Redesigning a minibinder for a Haladaptatus protein

The target is a halobacterial output domain-containing protein from Haladaptatus, possibly a single domain of it: MEERVPIADWGEIETNLRRFAPDVDDHGPKLVARMGVARFTVARDGHVTAGMPLHEFDGRADSVVFDHDAGVIRIERAGLTYVFRRP

The starting binder has 90 residues: QPPIEYFRVRLRIIRTDNPGARPRYLSMPINLRQFRELLREIERLAAENPNLKIEIFPENPPVPLGISEAEQERRFQEMLAELRRIAASQ

Structure prediction before any mutation:
């Protein structure tokens, strides 16, 4: 089951990100999740960075879709979806 | 100067205005500069084509490049051209 969370719903962003990742630091305007060598950050203004050492997404998102069972976050912006898989 | 590392990216391209149309798929090894170029191109195509959804699946393990860097760049430009052709098809 996927949970699509608009960026504006910041409480749900934080709740889902802390459920998804074991190490989440709250920096006020943004959350930083670390998963081994992987990193996912999301800011209240919708800016997202996500990636592994070899590839990264860096851009604004409209919504974030959490699939906790599959260990996947989908970062959505208009018709573009970047798929981030938990290592 | 560290060597250029390549990773496989897969694209799934979906026409949202035609639910009977099958998704289209593209895949090849690319490097980080090409990945950034690909993201910019996808954003442009999605903005120009509201009925187009493009999903990007980068894979984590690096892959060896069995061809020259020049040939790999040519194939990358061919993939961008095919993506544009898919986006332009009505």
């Amino acid at each position: 089951m996927e949970e699509r969370v608009p960026i504006a719903d910041w409480g749900e962003i934080e709740t889902n990100l802390r459920r998804f990742a074991p190490d989440v630091d709250d920096h006020g305007p943004k959350l930083v999740a670390r998963m081994g060598v992987a990193r996912f950050t999301v800011a209240r203004d919708g800016h997202v960075t996500a990636g592994m050492p070899l590839h990264e997404f860096d851009g604004r998102a409209d919504s974030v879709v959490f699939d906790h069972d599959a260990g996947v976050i989908r970062i959505e912006r208009a018709g573009l979806t970047y798929v981030f898989r938990r290592p | 100067q560290p060597p250029i590392e390549y990773f496989r990216v897969r694209l799934r391209i979906i026409r949202t205005d035609n639910p009977g149309a099958r998704p289209r798929y593209l895949s090849m090894p690319i490097n980080l500069r090409q990945f950034r170029e690909l993201l910019r191109e996808i954003e442009r195509l999605a903005a120009e084509n509201p009925n187009l959804k493009i999903e990007i699946f980068p894979e984590n393990p690096p892959v060896p490049l069995g061809i020259s860097e020049a040939e790999q760049e040519r194939r990358f430009q061919e993939m961008l051209a095919e993506l544009r052709r898919i986006a332009a098809s009505q």

The site is built from target strands and their adjoining loops. One stretch, from M52 to G59, presents the side chains of L54, H55 and F57. Another, from G79 to P87, offers an exposed backbone edge along with L80, Y82 and V83, and the target's R74 and R77 lie nearby. The binder pairs its third strand with that edge and rests its first helix alongside, while its first strand and loops gather around the target's L54 and H55.

All structures and binding outcomes here are computed, and none has been measured. Each step makes one or two substitutions in the incumbent, the best binder so far, and they carry forward only if the variant scores above it.

Step 1. F35V shrinks a residue in the binder's first helix whose ring lies against the target's H55, E56 and Y82. Predicted affinity falls, and the starting design remains the incumbent. The variant cannot be placed on the target reliably, so its contacts are unknown. Valine probably cannot fill the space left by the ring, and its branched side chain is also less suited to a helix.

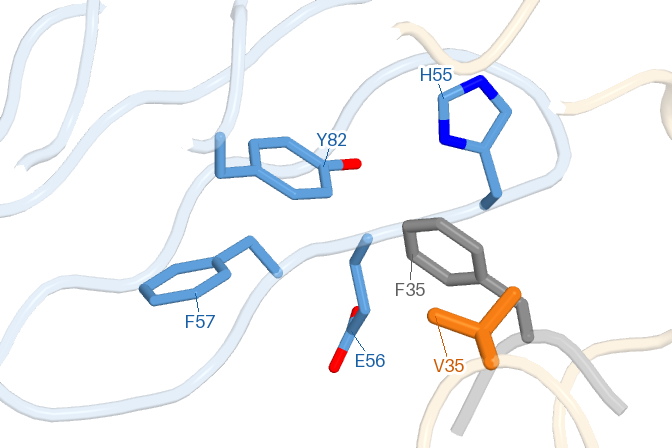
F35V is shown with the old side chain in gray, the new one in orange, and target residues H55, E56, F57 and Y82 in blue. Each close-up shows one of several predicted models, with close polar atoms joined by dashes; the text goes by what most predictions agree on, which may be fewer bonds.

Step 2. L32K puts a positive charge on the same helix, where leucine only grazes the target's L54, H55 and E56. The variant scores above the starting design and becomes the incumbent. Lysine makes only light contact with the target's P53 and L54, and the salt bridge from binder E55 to target R74 disappears, so the contacts do not explain the gain. A polar side chain may simply suit this spot at the rim.

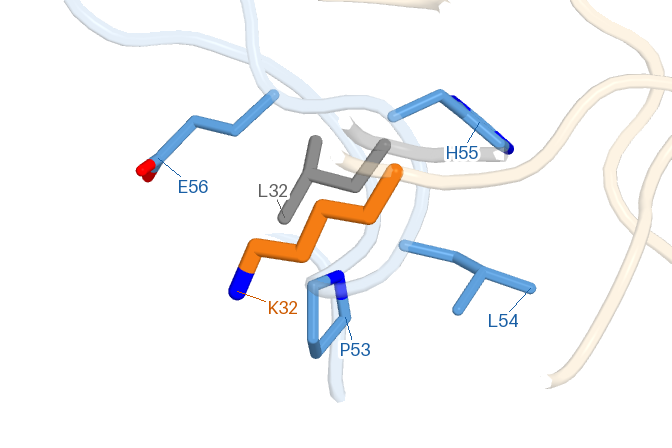
L32K appears beside target residues P53, L54, H55 and E56.

Step 3. K32Y trades that lysine, with its faint contact to target P53 and L54, for an aromatic ring. The change is predicted to destabilize the complex, so K32 stays. Tyrosine does settle against the target's L54 and H55, which shows that more contact need not mean a better design. This position may favor a flexible, charged residue over a bulky, largely nonpolar one.

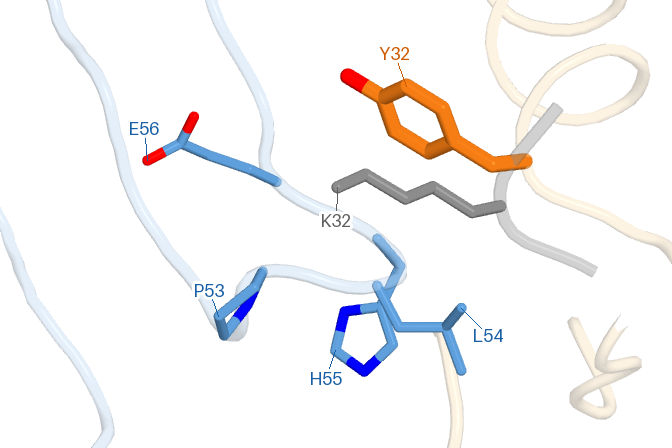
K32Y is drawn with the target's P53, L54, H55 and E56.

Step 4. A46W enlarges a helix residue that touches target G79, while P58H replaces a third-strand proline resting on target H55 and Y82. The pair scores below the incumbent and is dropped. Tryptophan reaches target A78 as well as G79, and histidine keeps the proline's partners while adding a hydrogen bond to Y82. Nearby packing shifts, with binder F35 leaving target H55 and gaining target F57. The extra bulk may disturb the fit, though neither substitution can be blamed alone.

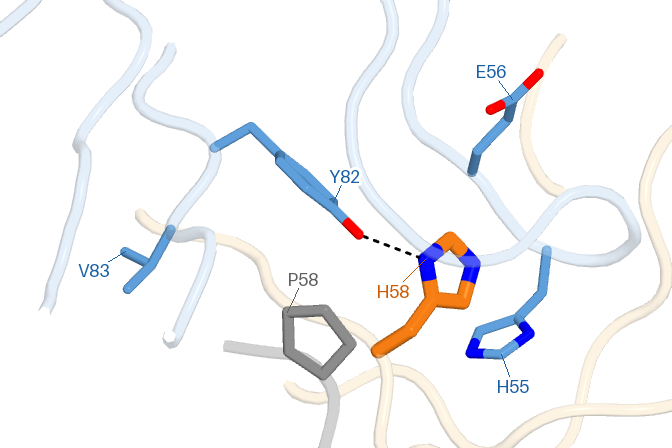
P58H is shown among target residues H55, E56, Y82 and V83.

Step 5. I42V trims one carbon from a helix residue that leans on the target's L80. Predicted affinity is essentially unchanged, and the incumbent keeps I42. Valine still reaches L80, suggesting that either side chain is enough for this hydrophobic contact.

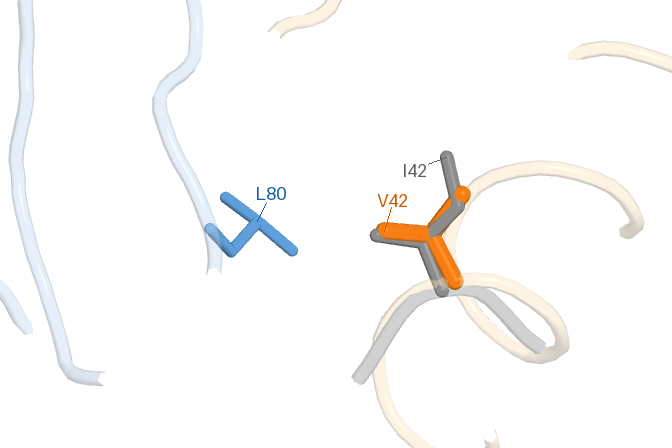
I42V is shown next to target L80.

Step 6. E55N removes a negative charge from the third strand, at a residue that currently lies against target T81. The variant scores about level with the incumbent and is not kept. Asparagine only brushes T81. With the salt bridge to target R74 already absent from this incumbent, the glutamate side chain may have had little to lose.

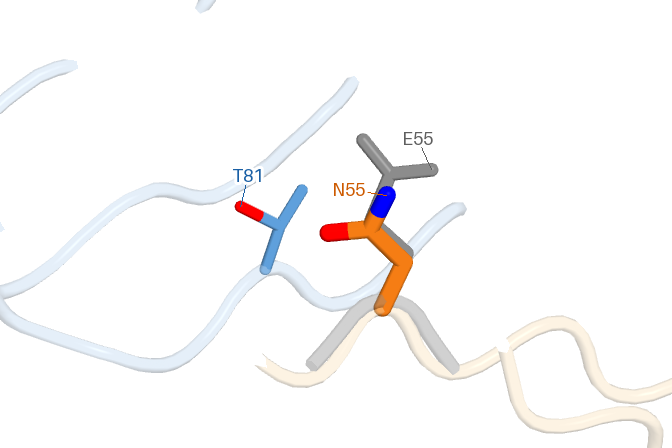
E55N is drawn beside target T81.

Step 7. I42V returns, this time with its helix neighbor E43R. Beforehand, I42 contacts target L80 and E43 forms a salt bridge with target R77. Predicted affinity rises, and both substitutions enter the incumbent. Valine keeps the L80 contact, while arginine replaces the salt bridge with a hydrogen bond to the backbone of target D58. Since I42V alone made no clear difference, E43R is the likely source of the gain, perhaps because its long side chain can reach a backbone carbonyl and anchor the helix.

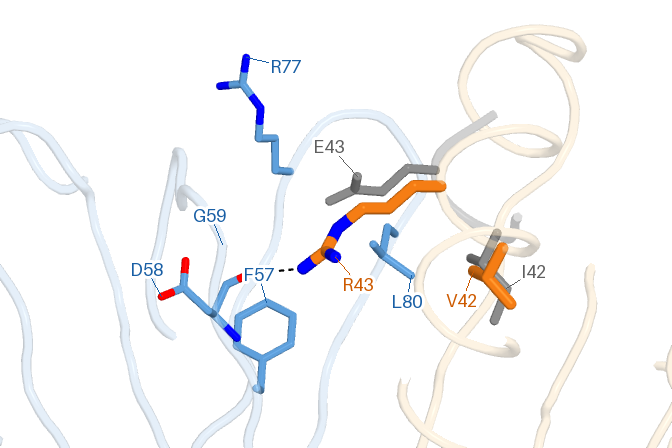
E43R and I42V appear with target residues F57, D58, G59, R77 and L80.

Step 8. E5R reverses the charge of a loop residue lying on target L54, and R43A removes the side chain that bonds to target D58. Together they are predicted to destabilize the complex, and neither is kept. R5 still contacts L54, but A43 scarcely reaches target R77 and L80. Binder N60 also loses its contacts with target M52 and R85. The result fits a useful role for R43, although E5R may share the cost.

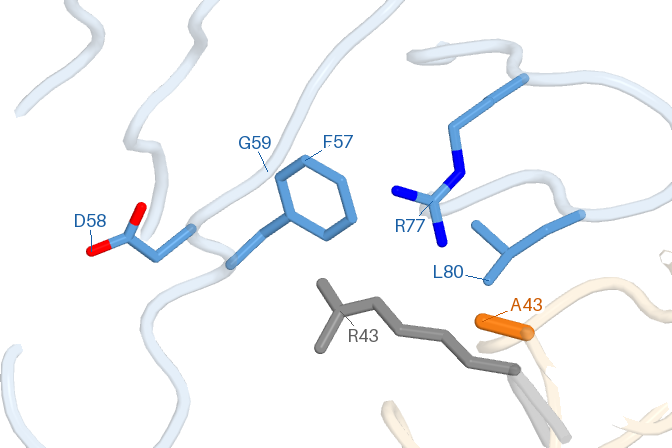
R43A is shown near the target's F57, D58, G59, R77 and L80.

Step 9. E59D shortens an acidic residue in the loop after the third strand, where the binder's backbone forms a hydrogen bond with target H55. Predicted affinity holds steady, and E59 stays. Aspartate preserves the bond, as one might expect when the contact comes from the main chain.

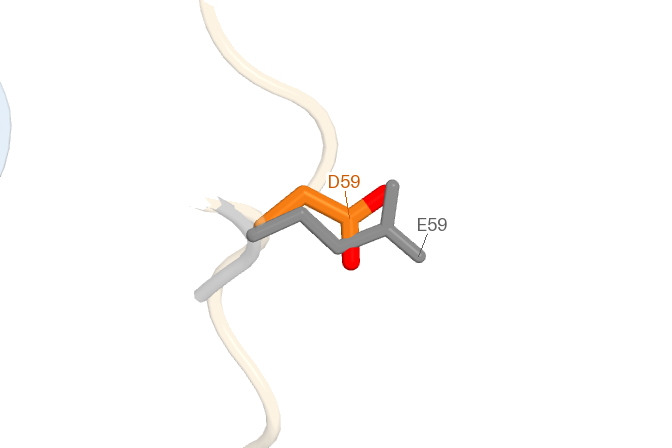
E59D is shown with no target residue close enough to be drawn.

Step 10. F7M replaces a first-strand ring that sits against target L54 and H55. It comes with I54N, at a third-strand residue whose backbone pairs with target G79 and T81. This variant scores below the incumbent and is set aside. Both positions keep their partners, and M7 adds a backbone hydrogen bond to H55. Binder I30 also engages that histidine, but binder K32, E59 and N60 lose the hydrogen bonds they now make to target P53, H55 and R85. Losing either the ring or the strand-favoring isoleucine could cause this rearrangement.

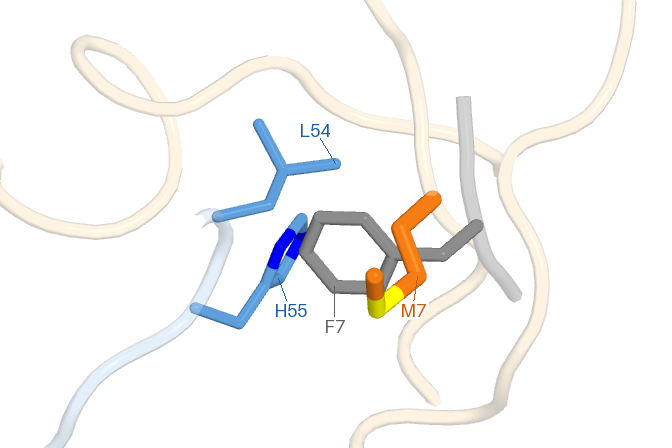
F7M is drawn with target residues L54 and H55.

Step 11. N60L changes a loop asparagine that touches target M52 and hydrogen bonds to the backbone of target R85. Predicted affinity falls sharply, so N60 is retained. Leucine contacts target M52 and P87, but its side chain cannot make the hydrogen bond, and the bond from binder E59 to target H55 goes too. The two residues are similar in size, which suggests that the polar amide is what holds this loop in place.

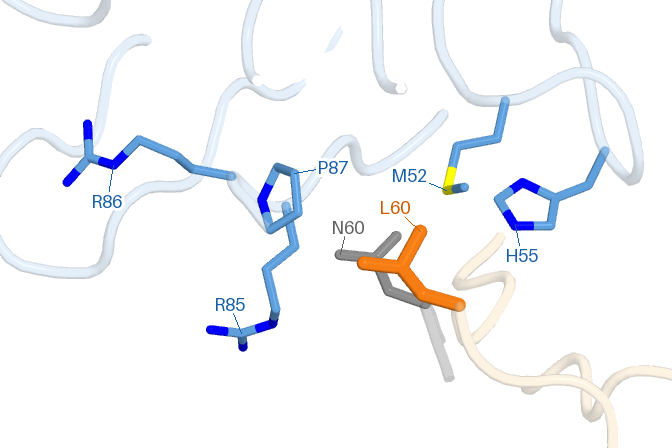
N60L appears among the target's M52, H55, R85, R86 and P87.

Step 12. K32G removes the helix lysine that bonds to the backbone of target P53, and I54N again alters the strand residue paired with target G79 and T81. The combination scores far below the incumbent and is discarded. Glycine loses the bond and hardly meets target L54, whereas asparagine keeps the strand pairing and adds a bond to the G79 backbone. Glycine may loosen the helix, and asparagine may support the strand less well. I54N is never tested alone, so its share remains uncertain.

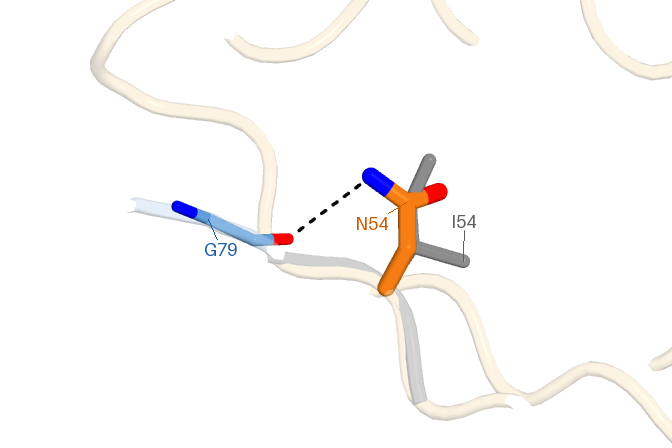
I54N is shown beside target G79.

Step 13. E55P puts proline into the third strand. In this incumbent, E55 again forms a salt bridge with target R74 and lies against target T81 and V83. The substitution is predicted to destabilize the complex severely and is not kept. Proline retains only the T81 contact, while binder I54 loses its backbone bond to T81 and binder I56 leaves target L80. Asparagine was tolerated here in an earlier incumbent, so the likelier problem is that proline's ring distorts the strand, with the lost charge perhaps adding to the cost.

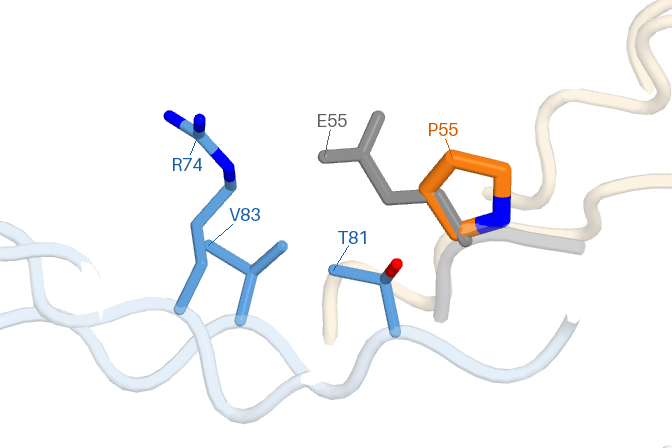
E55P is drawn with target residues R74, T81 and V83.

Step 14. F7I replaces the ring on target L54 and H55, while E55D shortens the glutamate that reaches target R74, T81 and V83. Predicted affinity falls steeply, and the incumbent stands. Isoleucine keeps only H55. Aspartate touches and hydrogen bonds to T81 but misses R74 and V83, and binder K32, E59 and N60 each lose a contact. Reduced reach at either position could be responsible, though the earlier tolerance of the equally short asparagine at 55 casts some suspicion on F7I.

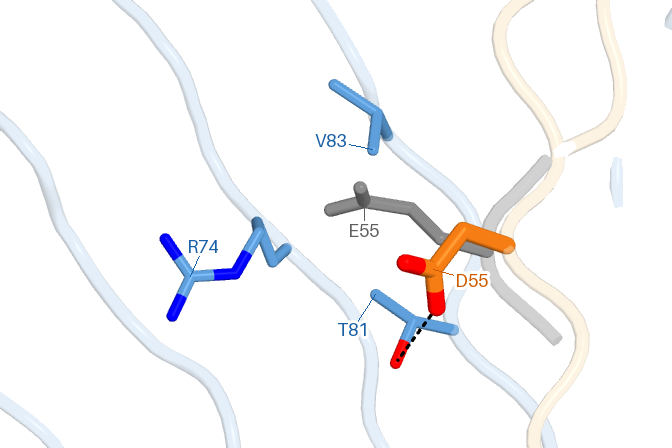
E55D is shown alongside the target's R74, T81 and V83.

Step 15. P61E replaces a loop proline that has no consistent contact with the target. The variant scores above the incumbent and takes its place. Glutamate itself only skims target L54, but the neighboring binder P62 now rests against that leucine. The benefit may be indirect, with a less constrained loop settling more comfortably on the surface.

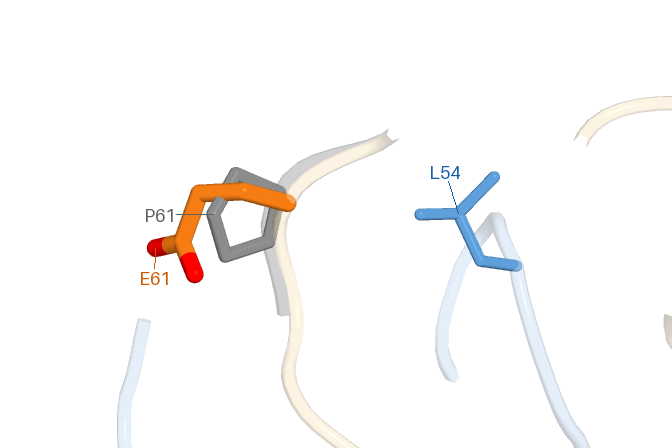
P61E appears next to target L54.

Step 16. P58V changes the strand proline that contacts target H55 and Y82, and E61K reverses the charge of the loop residue skimming target L54. The pair scores far below the incumbent and is dropped. Valine keeps H55 but loses Y82, while lysine remains at the fringe of L54. Binder K32, F57 and E59 also lose contacts with target P53, H55 and R85, respectively. Proline may set the shape of the strand's end, as step 4 also hints, but neither step isolates it.

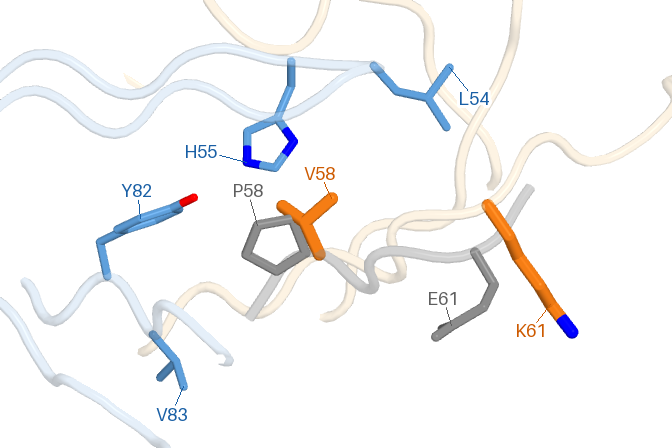
P58V and E61K are drawn with target residues L54, H55, Y82 and V83.

The best design is the incumbent from step 15, carrying L32K, I42V, E43R and P61E. It scores far above the starting binder, and its interface is predicted with confidence.

Its sequence is: QPPIEYFRVRLRIIRTDNPGARPRYLSMPINKRQFRELLREVRRLAAENPNLKIEIFPENEPVPLGISEAEQERRFQEMLAELRRIAASQ

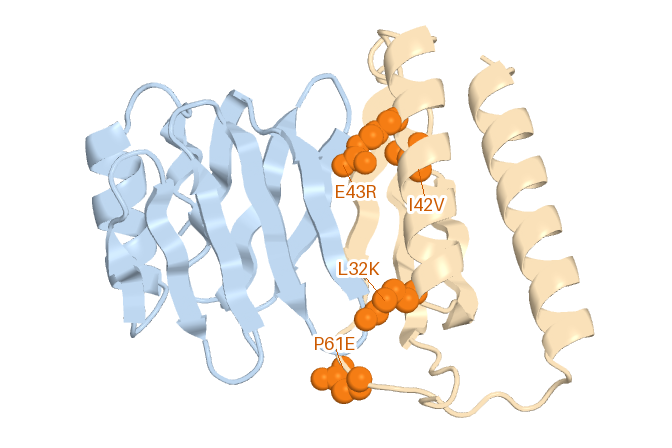
The whole final complex shows the target in pale blue and the binder in pale orange, with side chains that differ from the start as orange spheres.

The predictions favor a binder with a regular edge strand, in which I54 and I56 pair with the backbone of target G79, T81 and V83. Around it they favor hydrophobic packing: a large ring at binder position 35 against target H55 and Y82, and either isoleucine or valine at 42 against target L80. Binder F7, I54, A46 and P58 also look worth keeping, although that evidence comes only from paired substitutions.

Toward the rim, the predictions favor polar side chains that reach the target's backbone: lysine at binder position 32 for P53, arginine at 43 for D58, and asparagine at 60 for R85. Glutamate is preferred to proline at 61, and either acidic residue serves at 59. The changes to avoid are proline at 55, a small valine at 35, a nonpolar replacement for N60, and aromatic bulk at 32, where extra contact comes with lower predicted affinity.